# Mutating a minibinder against a SecDF P1 head subdomain protein

The target, a Rhodothermales protein containing a SecDF P1 head subdomain: MPDPAPPPSPDVAPPTDVVLAGEGLVVTVGTESLRLGADAVRAVERIEDAYMGPTLAVVLTDAAAERFAEMTGANVGKQVVVTLDGGVLIALTVQGRITDGQLPVPVGPGGPEDLERRVREAVVAR

The starting binder, 78 residues long: DIEAKILDGGKRVYLKFKGKEYLEPMRQLPIFNPLYSSIFYKDGYEFAIFYEKKTKLINIFYREIGKKYIKYVQIPAQ

The predicted pose of the binder on its target:
Amino acid sequence: MPDPAPPPSPDVAPPTDVVLAGEGLVVTVGTESLRLGADAVRAVERIEDAYMGPTLAVVLTDAAAERFAEMTGANVGKQVVVTLDGGVLIALTVQGRITDGQLPVPVGPGGPEDLERRVREAVVAR
Amino acid sequence: DIEAKILDGGKRVYLKFKGKEYLEPMRQLPIFNPLYSSIFYKDGYEFAIFYEKKTKLINIFYREIGKKYIKYVQIPAQ
């Protein structure tokens, strides 16, 4: 037998602040952040795909990769958010501890102007 | 209130925000699970909208230009 009509929905909760965005390239998971500057980034590798366009794989140092793995392992179900000077570049749901020490940053056409150059400058900043 | 819908299988996003309506292209990002994104600046705001096809969730990040914090809301896609 079908149930009766549900009661009226309660008010939708207001938006939640994510993070106080800092200068430079930053990854935030839950309440923890990691600046992706010269101390955290070992290399940047450009990946080309005919369907997805150019992406920078930001390759972390061993210490930063371990910290990022801890951040993601503690925050399954939350967002990994990458920002550049407070502007969000990519966000995706943490599905588990991320141990490969890499972060994808899309830089292809249709995005902000000079994004690849700005990301490359940010990852070498001290 | 914020309203959002994914259109054309992930090719466009509809957003209603503070009484204004936006219809913006999305692009697929190079990740294992299809992730679609639309990033645009209009009316003194920066919007970054992500749609994860596997989870069917729309993630909306926004802030006023010059502000230091980012607001976030998650909406189920139709």
């Amino acid at each position: 037998m079908p149930d009766p009509a549900p009661p009226p929905s309660p008010d939708v909760a207001p938006p939640t602040d994510v993070v106080l965005a800092g200068e430079g390239l930053v990854v935030t998971v839950g309440t923890e952040s990691l600046r992706l500057g010269a101390d955290a980034v070992r290399a940047v590798e450009r990946i080309e795909d005919a369907y997805m366009g150019p992406t920078l794989a930001v390759v972390l140092t061993d210490a930063a990769a371990e910290r990022f793995a801890e951040m993601t392992g503690a925050n399954v179900g939350k967002q990994v958010v990458v920002t550049l000077d407070g502007g969000v570049l990519i966000a995706l749901t943490v599905q588990g501890r991320i141990t490969d020490g890499q972060l994808p940053v899309p830089v292809g056409p249709g995005g902000p102007e000079d994004l690849e150059r700005r990301v490359r400058e940010a990852v070498v900043a001290r | 209130d914020i309203e959002a819908k994914i259109l054309d299988g992930g090719k466009r996003v509809y957003l209603k925000f503070k009484g204004k309506e936006y219809l913006e292209p999305m692009r697929q990002l190079p990740i294992f699970n299809p992730l679609y994104s639309s990033i645009f600046y209009k009316d003194g705001y920066e919007f970054a909208i992500f749609y994860e096809k596997k989870t069917k969730l729309i993630n909306i990040f926004y802030r006023e230009i010059g502000k230091k914090y980012i607001k976030y809301v998650q909406i189920p896609a139709q």

The site centers on the target's strands at Thr16 to Val18 and Gly87 to Thr93, with neighboring loops. All structures and binding outcomes here are computed, not measured. Each candidate mutates the working design, the best binder so far, and is compared with it.

## Arginine 63 to glutamate

Problem: Would dropping this candidate mean missing a better binder?

Solution: No, predicted binding declines. The binder's Arg63, in a strand, rests against target Gly86, which glutamate only grazes. The shorter side chain may reach poorly, and its negative charge may suit nearby target Asp85 less well.

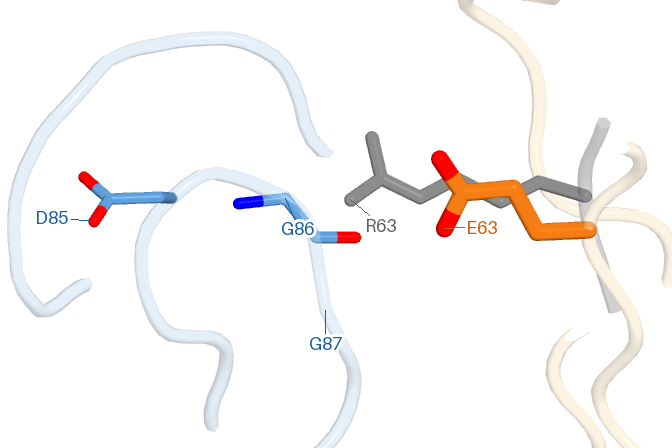
Arginine 63 to glutamate beside target Asp85, Gly86 and Gly87, with the old side chain gray, the new one orange and target residues blue. Only one of the repeated predictions is pictured each time, with dashes for its possible hydrogen bonds; the text follows the consensus of the predictions, so the two can differ.

## Phenylalanine 50 to glutamate

Problem: Does this candidate bind more tightly than the working design?

Solution: No, it is predicted to bind far less tightly. From its strand, the binder's Phe50 covers target Val88, Leu89, Ile90 and Ala91. With glutamate, no reliable binding arrangement emerges. Burying a charge against this hydrophobic stretch is probably too costly.

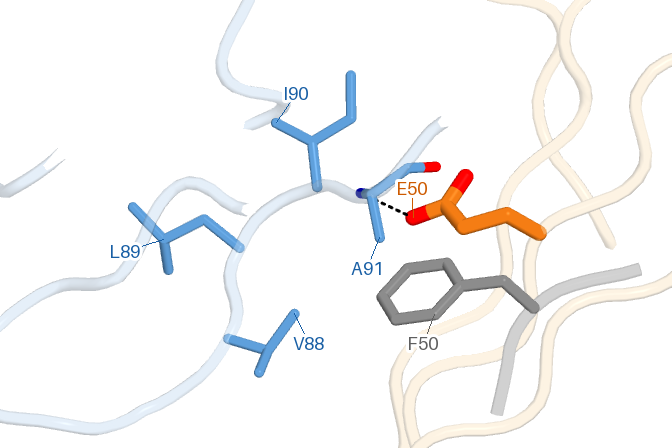
Phenylalanine 50 to glutamate, with target Val88 to Ala91.

## Isoleucine 70 to glutamine

Problem: How does this candidate fare against the target?

Solution: It fares better in the prediction and becomes the working design. Like isoleucine, the binder's Gln70 pairs its strand backbone with target Val18 and touches target Val88. It also reaches target Leu20 and hydrogen-bonds to the backbone of target Gly86. A longer side chain with a polar tip seems to suit this spot.

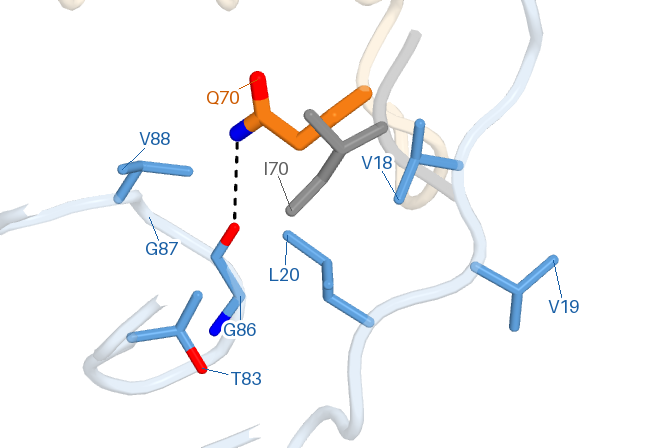
Isoleucine 70 to glutamine, with target Val18, Leu20, Gly86 and Val88.

## Phenylalanine 50 to leucine, glutamate 52 to glutamine, phenylalanine 61 to isoleucine

Problem: Could these mutations give the binder a tighter hold?

Solution: No, the predicted hold is far looser, with no dependable placement on the target. All three are strand positions. Besides Phe50, the binder gives up Phe61, which contacts target Val81, Val88 and Ala91, and Glu52, which hydrogen-bonds to target Thr93. Smaller hydrophobic side chains may leave gaps, but the blame cannot be divided.

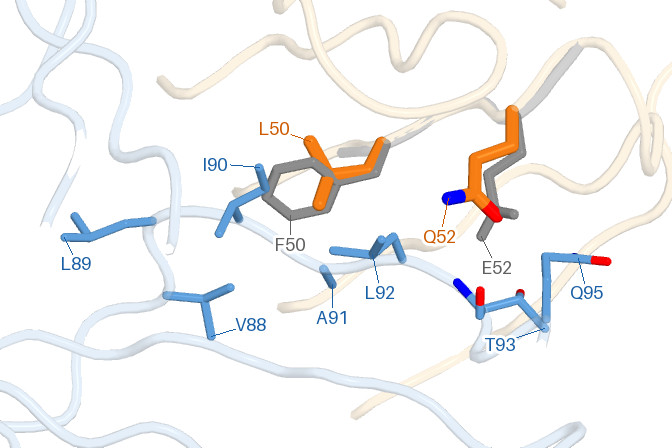
Glutamate 52 to glutamine and phenylalanine 50 to leucine, laid onto the earlier design's pose, with target Val88 to Thr93.

## Isoleucine 31 to arginine, tyrosine 69 to lysine, valine 73 to isoleucine

Problem: What is the verdict on this trio?

Solution: It is predicted to be beneficial, and all three carry forward. The binder's loop residue Arg31 keeps isoleucine's contact with target Pro104, adding a salt bridge to target Asp100 and a hydrogen bond to the target's Gln102 backbone. Its strand residue Ile73 extends valine's contact with target Pro15 to Val12 and Pro14. Its loop residue Lys69 loses tyrosine's contact with target Val19 and only brushes Asp17. The new contacts plausibly outweigh the losses, which include binder Gln70's bond to target Gly86.

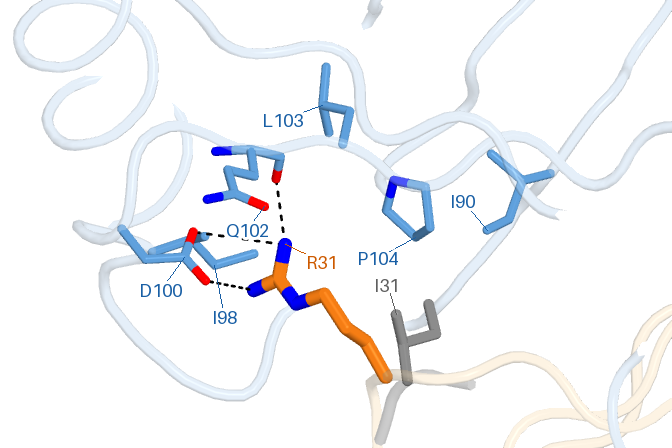
Isoleucine 31 to arginine, with target Asp100, Gln102 and Pro104.

## Leucine 23 to tyrosine, proline 34 to asparagine, leucine 35 to isoleucine

Problem: How does this candidate compare with the working design?

Solution: It is predicted to fall far short. Binder positions 23, in a strand, and 34, in a loop, make no lasting target contact before or after. The binder's strand residue Leu35 spans target Ile90 and Leu92, whereas isoleucine reaches only Leu92. That loss is a suspect, though this candidate cannot isolate it.

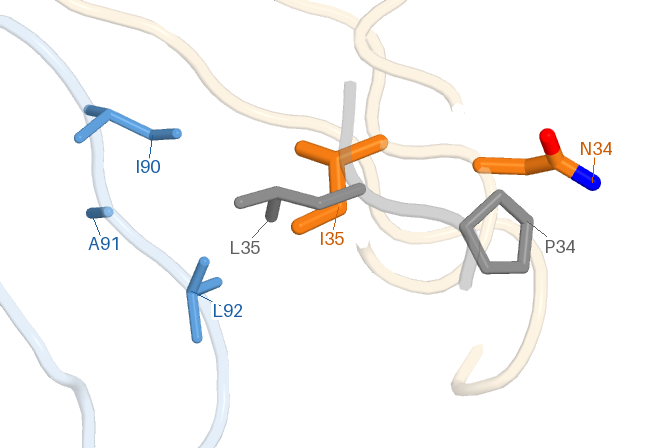
Leucine 35 to isoleucine and proline 34 to asparagine, with target Ile90 to Leu92.

## Proline 30 to glutamate, lysine 71 to tyrosine

Problem: Would setting this pair aside mean missing a better binder?

Solution: No, predicted binding drops sharply. The binder's loop residue Pro30 touches target Met52, Thr55 and Pro104, and glutamate keeps only Met52. In the binder's strand, Tyr71 still lies against target Asp17 but cannot form lysine's salt bridge. Either loss could matter.

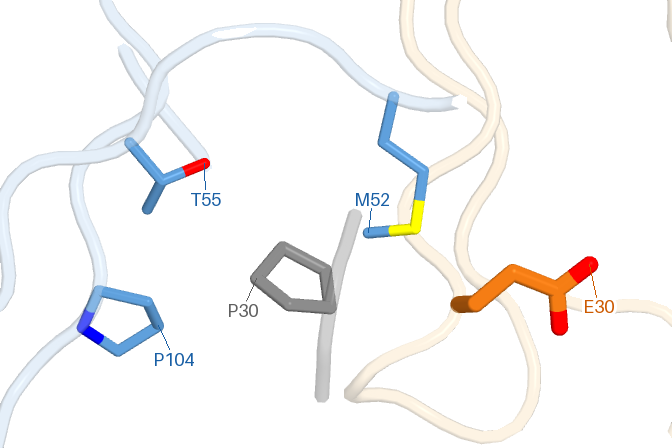
Proline 30 to glutamate, with target Met52, Thr55 and Pro104.

## Phenylalanine 61 to methionine

Problem: Does this candidate bind more tightly than the working design?

Solution: No, it is expected to bind far less tightly, and its position on the target becomes uncertain. Methionine is hydrophobic too, but a flexible chain apparently cannot replace the binder's flat, rigid ring against target Val81, Val88 and Ala91.

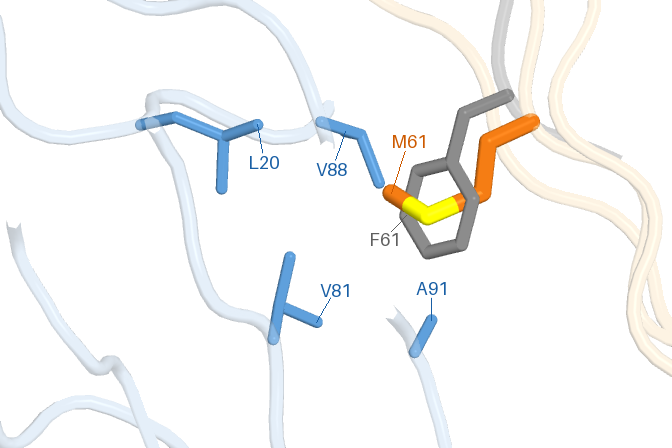
Phenylalanine 61 to methionine, with target Leu20, Val81, Val88 and Ala91.

## Leucine 23 to tyrosine, leucine 29 to serine, leucine 35 to isoleucine

Problem: How does this candidate fare?

Solution: It fares far worse in the prediction. The binder's loop residue Leu29 lies against target Ile90 and Pro106, while small, polar serine holds neither. Binder Ile35 again misses target Ile90, and binder Tyr23 only skims target Pro2. Uncovering target Ile90 from both positions is a plausible cause.

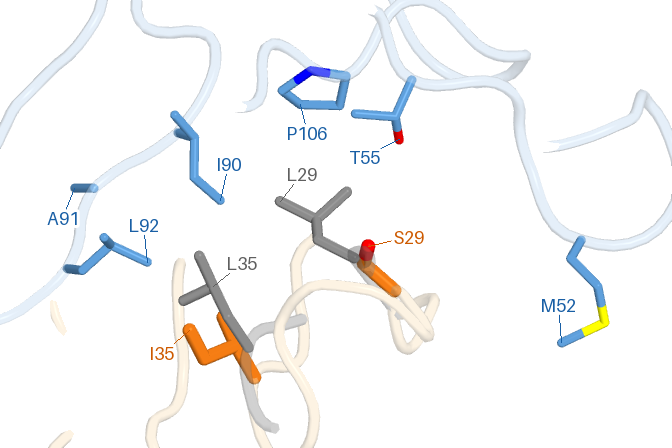
Leucine 35 to isoleucine and leucine 29 to serine, with target Ile90, Leu92 and Pro106.

## Leucine 35 to isoleucine

Problem: Could this mutation alone tighten the hold?

Solution: No, the predicted hold is far looser. The binder again keeps target Leu92 and loses Ile90. Isoleucine branches closer to the backbone than leucine, so shape is the likely problem. This mutation could by itself account for the decline of both earlier candidates containing it.

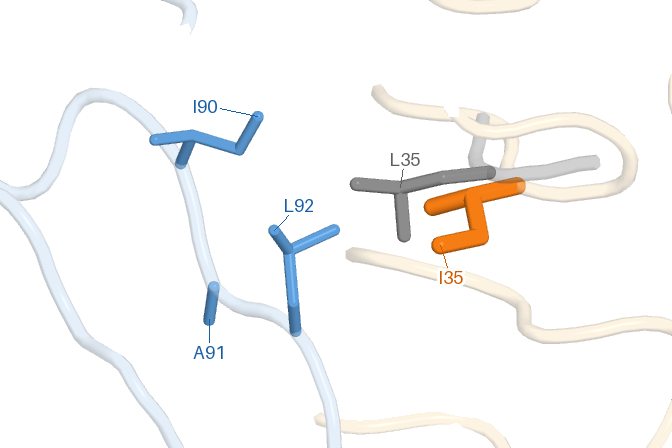
Leucine 35 to isoleucine, with target Ile90, Ala91 and Leu92.

## Proline 34 to asparagine, tyrosine 36 to phenylalanine

Problem: What is the verdict on this pair?

Solution: It is predicted to be about neutral, and the working design stays. Neither the binder's loop position 34 nor its strand position 36 engages the target steadily, before or after, which probably explains the tolerance.

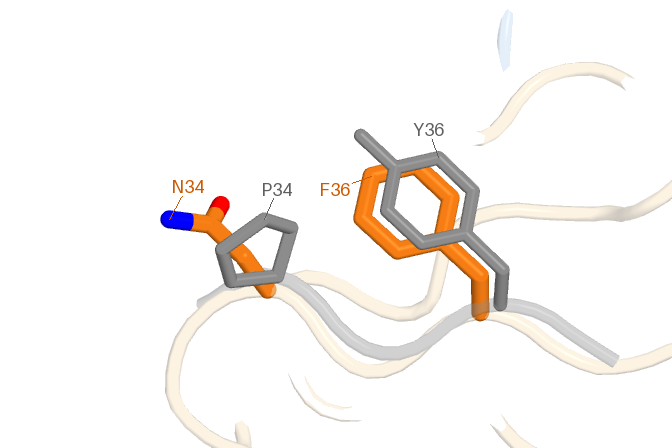
Proline 34 to asparagine and tyrosine 36 to phenylalanine, with no target residue close enough to draw.

## Lysine 71 to glutamate, glutamine 74 to phenylalanine

Problem: How does this candidate measure up to the working design?

Solution: It is predicted to underperform by a wide margin. On the same binder strand, Glu71 loses lysine's salt bridge to target Asp17, and Phe74 trades glutamine's faint contacts with target Val12 and Gln79 for Pro8. Both candidates that remove Lys71 decline, suggesting its charge matters, though neither changes it alone.

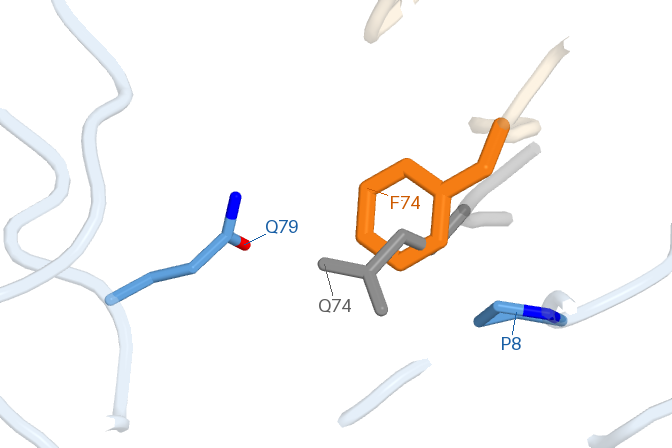
Glutamine 74 to phenylalanine, with target Pro8 and Gln79.

## Arginine 63 to glutamine, lysine 69 to asparagine

Problem: Would discarding this pair mean missing a better binder?

Solution: No, predicted binding weakens. The binder's Gln63 still skims target Gly86 and Gly87 but no longer Asp85, and its Asn69 loses lysine's light contact with target Asp17. Such faint contacts explain little, but removing positive charges near aspartates may contribute.

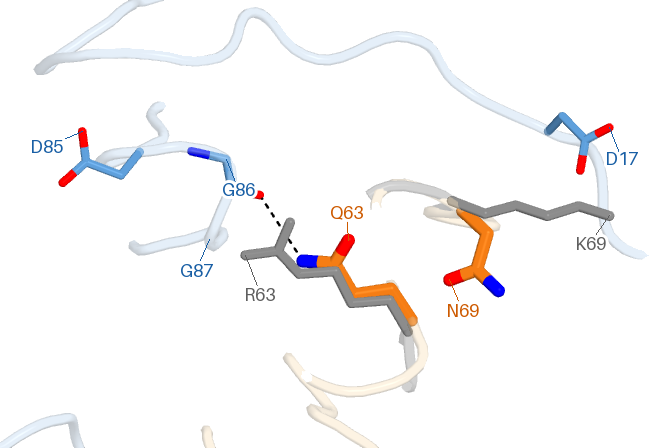
Arginine 63 to glutamine and lysine 69 to asparagine, with target Asp17 and Asp85 to Gly87.

## Serine 38 to lysine, glutamine 70 to tyrosine

Problem: Does this candidate bind more tightly than the working design?

Solution: Yes, it is predicted to, and both mutations carry forward. The binder's Tyr70 keeps the backbone pairing with target Val18 and the contact with Leu20. It also lies against target Gly87 and Val88 and hydrogen-bonds to the Val88 backbone. A broad ring with a polar tip plausibly fits well here. Binder strand position 38 has no steady contact either way, but its contribution is not isolated.

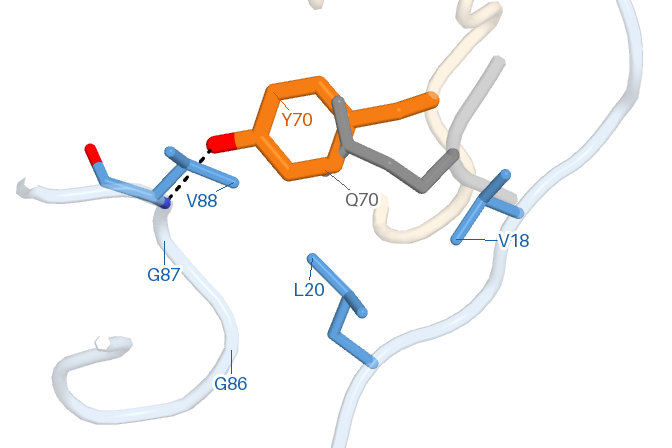
Glutamine 70 to tyrosine, with target Val18, Leu20, Gly87 and Val88.

## Proline 30 to threonine, tyrosine 41 to valine

Problem: How does this pair fare?

Solution: It fares about equally in the prediction and is not adopted. The binder's Thr30 only grazes target Met52, where proline contacts Met52 and Thr55. Its strand residue Val41 loses tyrosine's faint contacts with target Gly110 to Pro112. A new salt bridge from binder Arg31 to target Asp49 may compensate.

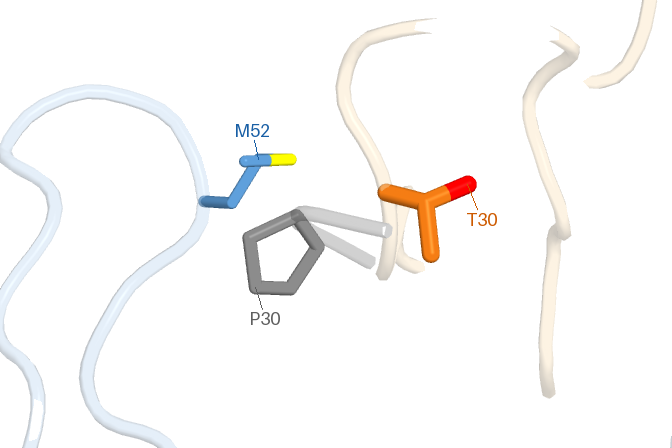
Proline 30 to threonine beside target Met52, with the old binder laid onto the new pose.

## Lysine 69 to valine, tyrosine 70 to glutamine, isoleucine 73 to valine

Problem: Could these mutations give a tighter hold?

Solution: No, the predicted hold is looser. In the working design, binder Lys69 now forms a salt bridge with target Asp17, which valine can only touch. Binder Gln70 hydrogen-bonds to target Gly86 instead of Val88 and loses Leu20 and Gly87. Binder Val73 keeps target Pro15 but loses Val12. The cost may be shared.

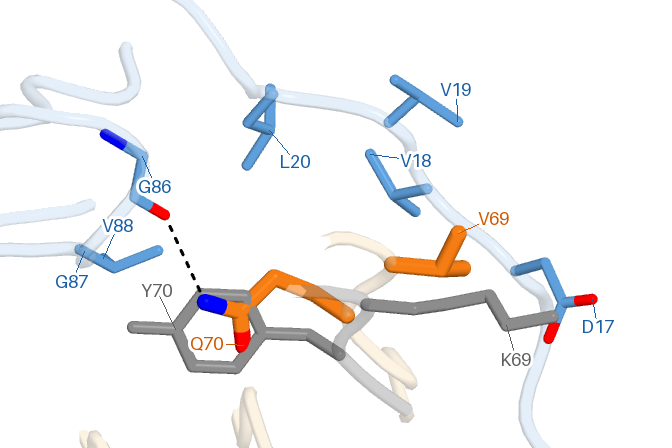
Tyrosine 70 to glutamine and lysine 69 to valine, with target Asp17 to Leu20 and Gly86 to Val88.

## Leucine 29 to lysine

Problem: What is the verdict on this mutation?

Solution: It is predicted to be strongly detrimental. Leucine nestles against target Ile90 and Pro106, while lysine only brushes target Met52 and Pro106. Neighboring binder Arg27 also loses hydrogen bonds to the target's Gly53 and Pro54 backbone. As with serine, a polar side chain seems ill suited to this hydrophobic patch.

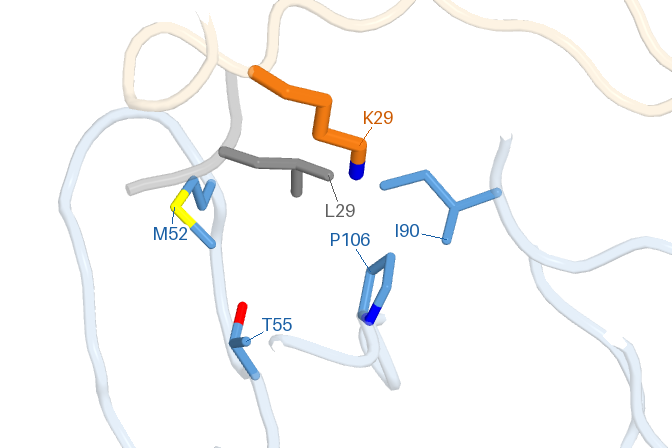
Leucine 29 to lysine, with target Met52, Thr55, Ile90 and Pro106.

## What the target favors

The best design comes from serine 38 to lysine with glutamine 70 to tyrosine, and also carries Arg31, Lys69 and Ile73. Its predicted binding is far better than the starting binder's, with a confidently modelled interface.

Its sequence: DIEAKILDGGKRVYLKFKGKEYLEPMRQLPRFNPLYSKIFYKDGYEFAIFYEKKTKLINIFYREIGKKKYKYIQIPAQ

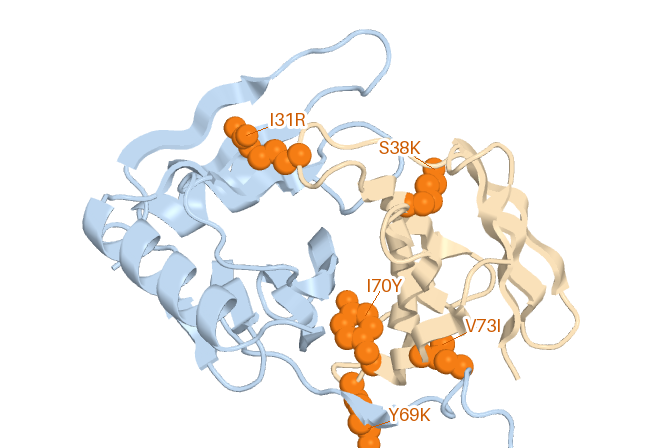
The final complex, with the target pale blue, the binder pale orange and side chains that differ from the start as orange spheres.

The predictions favor closely fitted hydrophobic side chains over target Val81 and Val88 to Leu92: phenylalanine at binder positions 50 and 61, and leucine at 29 and 35. Beside them, binder Glu52 hydrogen-bonds to target Thr93, and binder Arg27 to the backbone of target loops.

Along the target's Thr16 to Val18 strand, the favored design pairs backbones through binder positions 70 and 72. Position 70 appears to want a long side chain that can hydrogen-bond, such as tyrosine. Lysines at binder 69 and 71 meet target Asp17, and arginines at 31 and 63 and isoleucine at 73 are worth keeping, though most of this evidence comes from combined mutations.

The predictions argue against burying charge in the hydrophobic center, placing glutamate at binder 63 or 71, and trusting conservative swaps such as leucine 35 to isoleucine or phenylalanine 61 to methionine. Binder positions 34, 36 and 41, with little or no target contact, appear more forgiving.